Q: The target is a multidrug transporter from Nitrospira sp., possibly just one domain of it: MPKNIVVLIREDPQKSHRASEAIRIALGLSTGPNPLKIILIGHAKYLVTEEAYDLPDGEMLEKYLPVIQNLNIPVLLDREFQEKMSYDSEFSLQKLSNVEMAGIVADADRVLVF

The starting binder is a nanobody, numbered sequentially along its chain: QVQLQESGGGLVQAGGSLRLSCAVSGSIRSIGGVDWYRQAPGKQRELVASLKSDGSTNYADSVKGRFTITRDNAKNTVYLQMNSLKPEDTAVYYCHALISLIYGPHIDEYYWGQGTQVTVSS

Backbone model:
């Protein structure tokens, strides 16, 4: 039976390679039979901004982020983070409240956290 | 390998108290945070209380002031103290814990417990 998988990224890609590694792992999971959603919390949202390729892992992200865009993998953003960001419209983005996020997490079969 | 087991549920009269426990066993490095959810018959599972790794807490409005989430790191156990219980608190209560494993990749994962029934009679 296919499993609903959530990859939740909360690490800041300016300070840690884990956020960028999460993208690579999500793409690996996307090649399988399981539906996948990506949740970005806080500064992890820099991964889907217009300046994402200026991040320390920008070269790796240039290889992987266009695939996330082209596959229309849902990217769910927490709405309560206050910082303004210039999101890249090529992503399939949806802004969710904390209550909506809790519902997504509760409905998932697997929730992997980076 | 990782198991979450809730206990402490049962039948209690309105106005009473219960303390739920969520014991985590297995080869774990740490518990990153724990949420309590509840599900009444015919309803969606809803978030009741959260405890983050930094010690901060959040509660659903329907339980604020009545429920308290705490943890005992030495026992790998998280508690939900439920006071002033009401019939509308009747549900199966689930813990949902973020677990860091001792070995393997640096990927933490959420695990569900089996659930414990809480029934509040009027």

A: All structures and binding effects here are computed estimates that only experiments could confirm.

Q: In the first round, which way does the binder mutation Y110F push predicted binding?

A: Downward. In the binder's CDR3 loop, Y110 forms a backbone-to-backbone hydrogen bond with the target's V111 and rests against its V111 and V113. Phenylalanine keeps all of this, so the contacts don't explain why losing the hydroxyl matters.

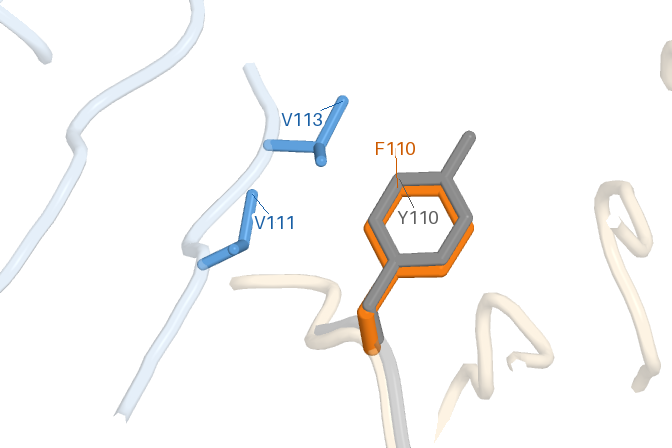
Y110F beside target V111 and V113, with the old side chain gray, the new one orange and target residues blue. Throughout, dashed lines are the polar contacts of just the one model drawn; some don't hold up in repeat predictions, and the text doesn't count them.

Q: Do L98I and H106M, both in CDR3, make a better or a worse binder?

A: A worse one, as modelled. Position 98 still touches the target's V113, and position 106 keeps its backbone hydrogen bond to the target's R18. The binder's I107 even gains contact with the target's I25. Nothing here accounts for the decline or singles out either mutation.

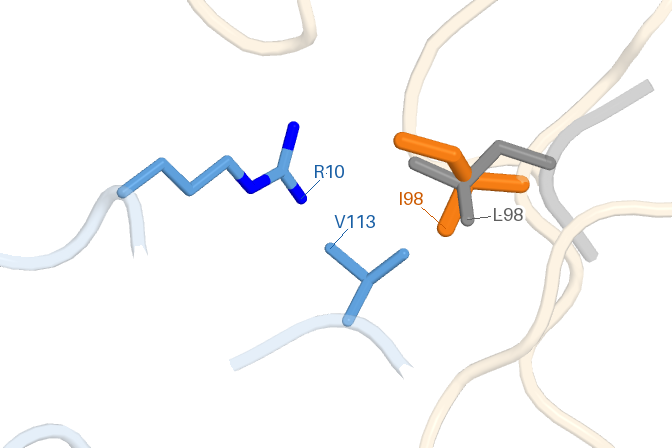
L98I with target R10 and V113.

Q: How does Y110D affect the bound state?

A: It is predicted to be greatly destabilised, with no reliable binding arrangement. Tyrosine covered two target valines, and a short, charged aspartate probably suits that greasy surface poorly.

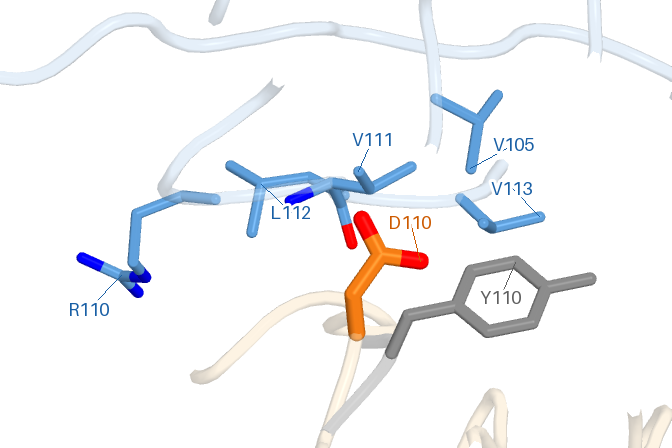
Y110D laid onto the earlier pose, near target V111 and V113.

Q: Is I107T with Y110M affinity-enhancing, affinity-reducing or neutral?

A: Affinity-reducing, by prediction. Threonine keeps the isoleucine's contacts with the target's L112 and F114. Methionine keeps both interactions with the target's V111 but loses V113. The binder's framework R45 gains a hydrogen bond to the target's A106 backbone and a salt bridge to its D107. Reduced hydrophobic coverage may outweigh those gains, though either mutation could be responsible.

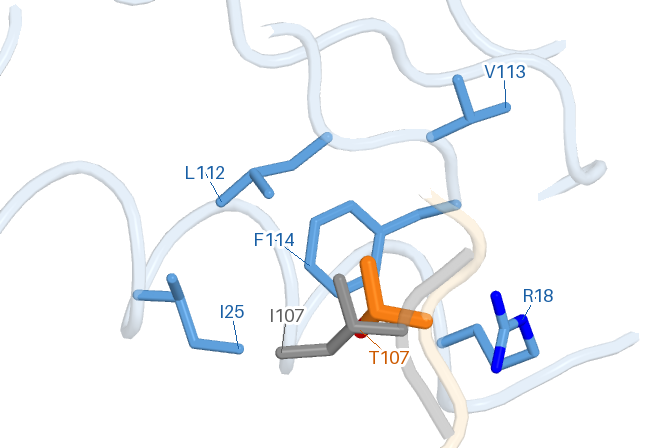
I107T with target L112 and F114.

Q: Where does Y110Q move predicted binding?

A: Sharply downward, leaving the binder's placement uncertain. Glutamine is uncharged, so aspartate's charge is probably not the whole story: the target's valines seem to want a large hydrophobic partner.

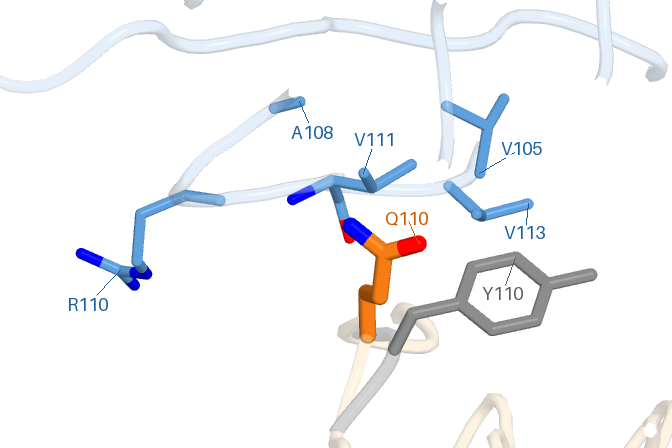
Y110Q laid onto the earlier pose, near target V111 and V113.

Q: Do D108R and Y110I give a better or a worse binder?

A: A much worse one in the prediction, without a dependable pose. The binder's D108 and Y110 had paired backbones with the target's strand at V113 and V111. Reversing a charge and removing a ring could each disturb that pairing.

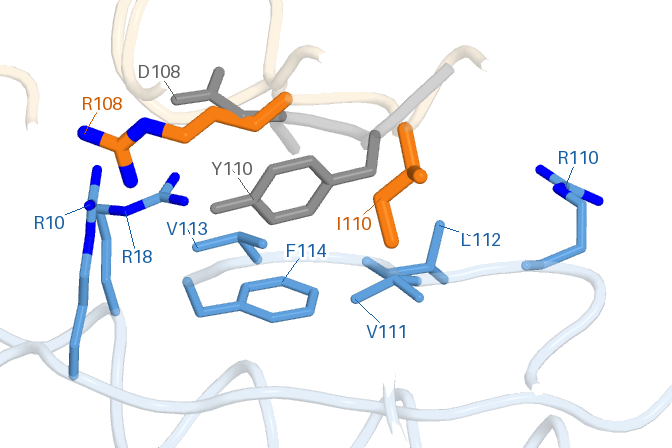
D108R and Y110I laid onto the earlier pose, along target residues R110 to F114.

Q: What do N58S and H106D do to the bound state?

A: They are predicted to stabilise it. Position 58, in CDR2, has no lasting target contact before or after. D106 keeps the backbone hydrogen bond to the target's R18 and adds a salt bridge with it. That charge pairing is a plausible cause, though its effect is not isolated. Both mutations are carried forward.

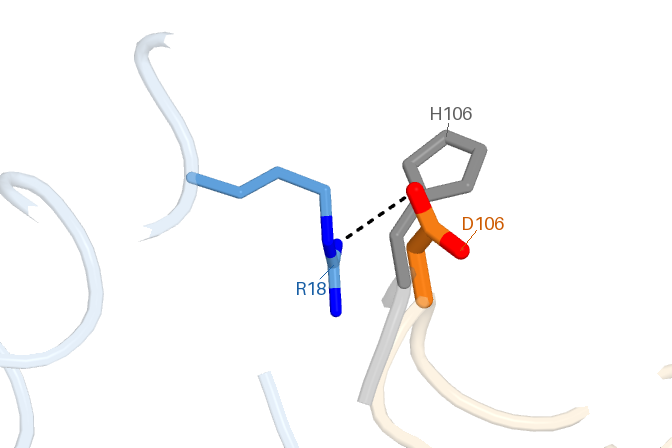
H106D with target R18.

Q: How would you classify D108L against the best design so far?

A: As strongly affinity-reducing in the model, with no trustworthy pose. Aspartate's contact with the target's V113 runs through the backbone, which leucine also has, so the contacts don't explain this. Its side chain may support the loop's shape or complement nearby target arginines.

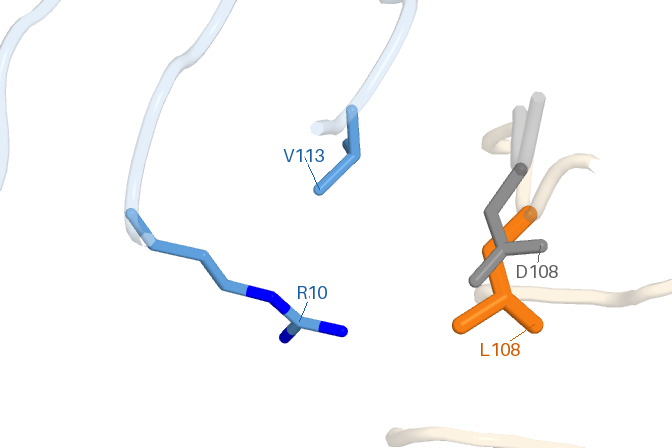
D108L laid onto the earlier pose, near target R10 and V113.

Q: In which direction does L98H push predicted binding?

A: Far downward, and the binder finds no convincing position. Leucine sat against the target's V113, and histidine's polar, rigid ring is probably a poor substitute there.

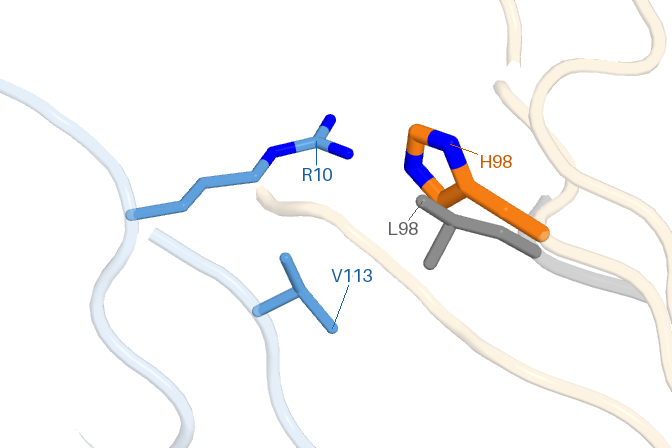
L98H laid onto the earlier pose, near target R10 and V113.

Q: Does S53E, in CDR2, improve or worsen the binder?

A: It is predicted to improve it. Serine had no consistent target contact, whereas the longer, negative glutamate forms a salt bridge with R10 in a target loop. As the only mutation this round, it earns the credit and joins the best design so far.

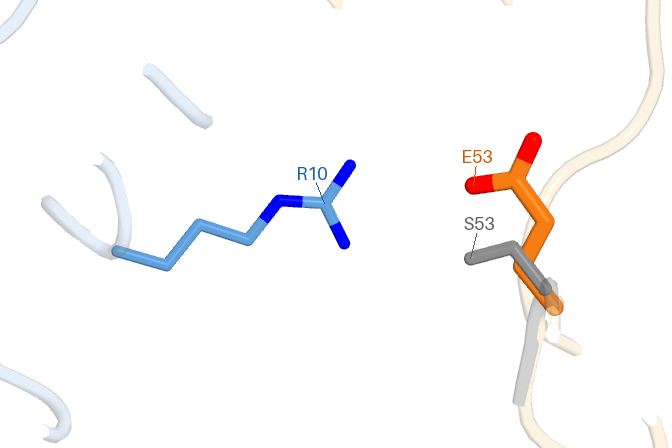
S53E with target R10.

Q: What is the impact of L98F and Y110E on the bound state?

A: The computed complex is severely destabilised, its geometry unresolved. Both original residues touched the target's V113. Phenylalanine may crowd the site, and glutamate brings charge to a hydrophobic patch, but their effects cannot be separated.

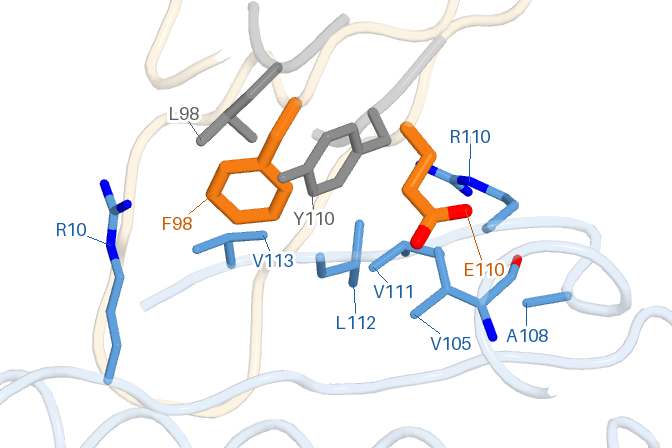
L98F and Y110E laid onto the earlier pose, near target V111 and V113.

Q: Is L98Y with D108S enhancing, reducing or neutral for affinity?

A: Heavily reducing, the prediction says, again without a credible pose. The binder's L98 and D108 met the target's V113 by side chain and backbone respectively. A bulky ring, the missing aspartate or both could be at fault.

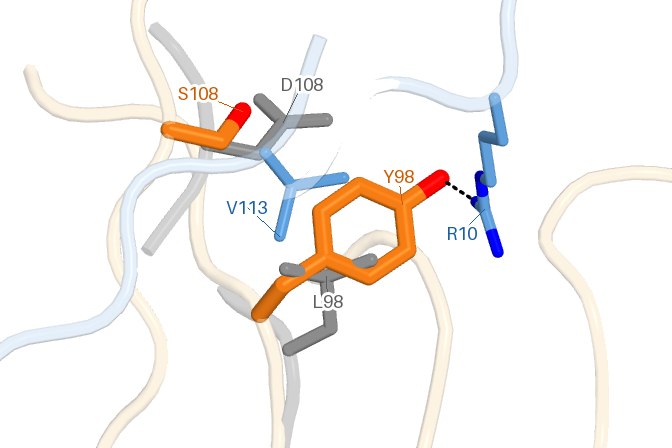
L98Y and D108S with target R10 and V113.

Q: Which way do S58N and I107F move predicted binding?

A: Upward. The restored asparagine, like serine, stays out of regular contact with the target. F107 lies against the target's L112 and F114, as isoleucine did, and its broader ring may cover them better. That is an inference, since the mutations come together. Both are kept.

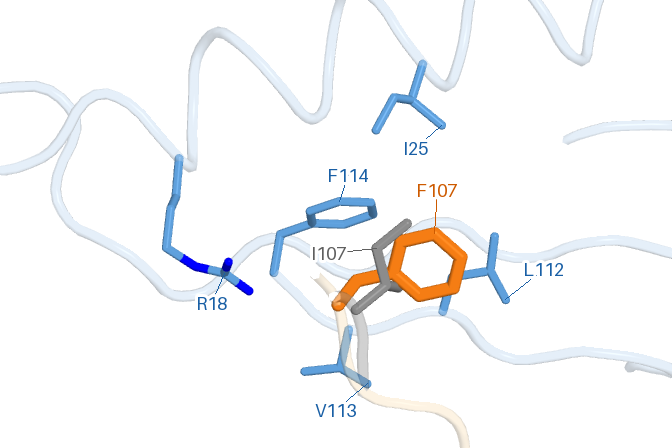
I107F with target L112 and F114.

Q: Does F107G make a better or a worse binder?

A: A far worse one, as computed. Glycine loses the packing against the target's L112 and F114 and only grazes its R18, V113 and F114. Removing the side chain probably leaves the hydrophobic patch uncovered and may loosen the loop.

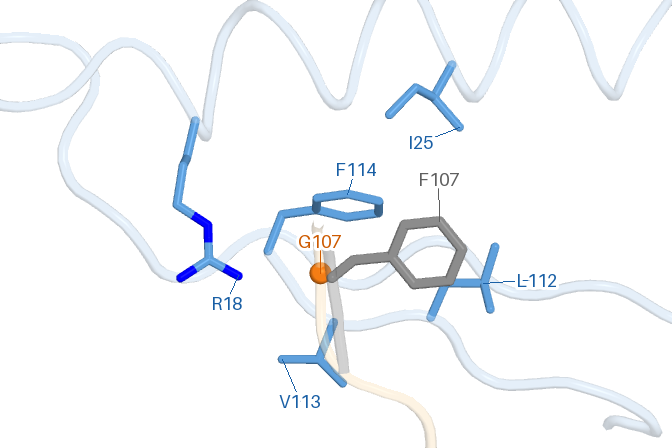
F107G with target R18, L112, V113 and F114.

Q: How do K52T and G104A affect the bound state?

A: They are expected to destabilise it. Neither position, in CDR2 and CDR3 respectively, holds a steady target contact before or after, so the contacts offer no explanation.

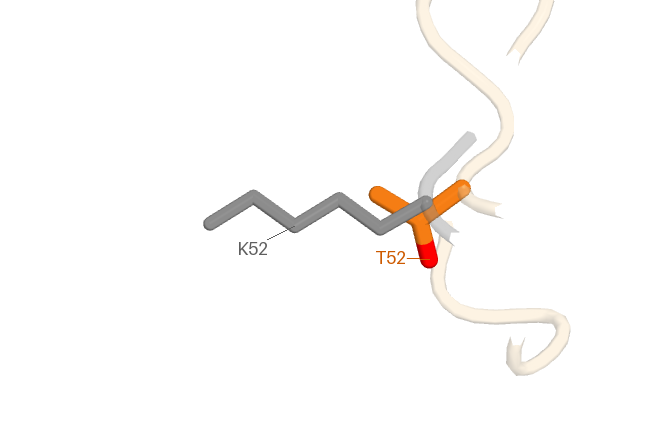
K52T, with no target residue close enough to draw.

Q: How would you classify G33P with D106G?

A: As roughly neutral for predicted affinity. Position 33, in CDR1, has no persistent contact either way. In the best design so far, D106 shows only its backbone hydrogen bond to the target's R18, and glycine preserves that, suggesting the earlier salt bridge is dispensable. The binder's H96 and Y110 gain contact with the target's V105, while its L47 loses the target's A102. Neither mutation is kept.

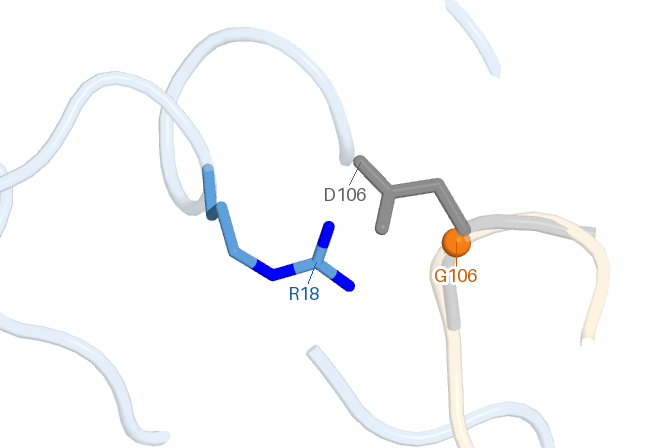
D106G with target R18.

Q: Where does Y103S push predicted binding?

A: Nowhere; it stays about level. Neither residue at this CDR3 position engages the target steadily, which probably explains the tolerance. Tyrosine stays.

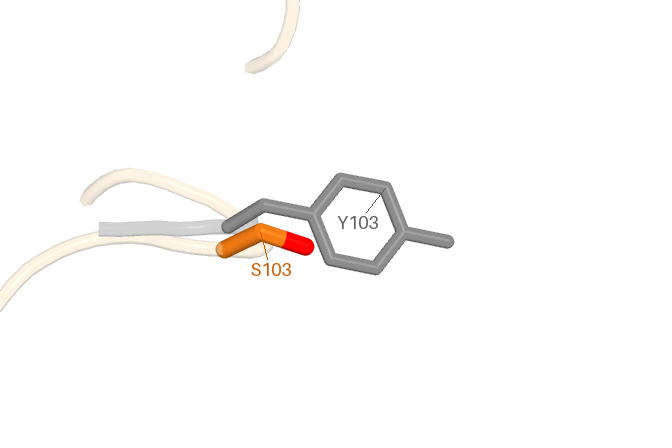
Y103S, with no target residue close enough to draw.

Q: Which design is best overall?

A: The one carrying S53E, H106D and I107F. It is predicted to bind far better than the start, with a confidently modelled interface: QVQLQESGGGLVQAGGSLRLSCAVSGSIRSIGGVDWYRQAPGKQRELVASLKEDGSTNYADSVKGRFTITRDNAKNTVYLQMNSLKPEDTAVYYCHALISLIYGPDFDEYYWGQGTQVTVSS

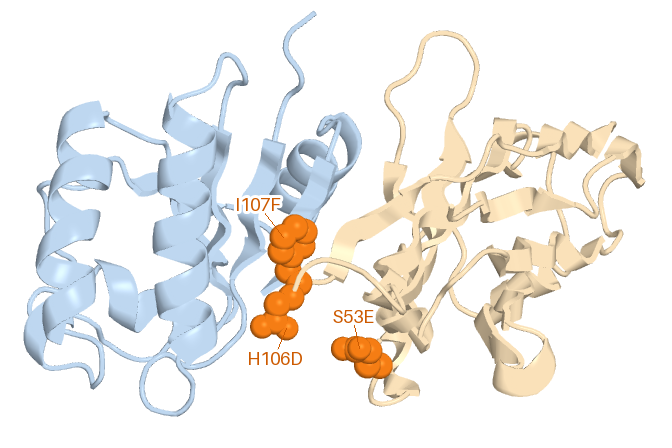
The final complex, target pale blue and binder pale orange, with side chains that differ from the start as orange spheres.

Q: What does this target want from a binder?

A: The predictions favor a CDR3 that pairs with the target's strand, through the backbones of binder D108 and Y110, and covers its hydrophobic side chains. That means leucine at 98 against V113, tyrosine at 110 against V111 and V113, and a large hydrophobic residue such as phenylalanine at 107 against L112 and F114. Aspartate is favored at 108, for unclear reasons.

Around that core, the models favor acidic partners for target arginines: binder E53 for R10 and binder E109 for R110. Position 106 holds the target's R18 through its backbone and seems less dependent on charge. In the framework, Y37 hydrogen-bonds to the backbone of the target's A102, L47 touches that alanine, and Y37 and W112 rest on the target's A106, though none of the three is varied.

The predictions argue against replacing the binder's Y110, especially with aspartate or glutamine, putting rings at 98, swapping out D108 or stripping the side chain from 107.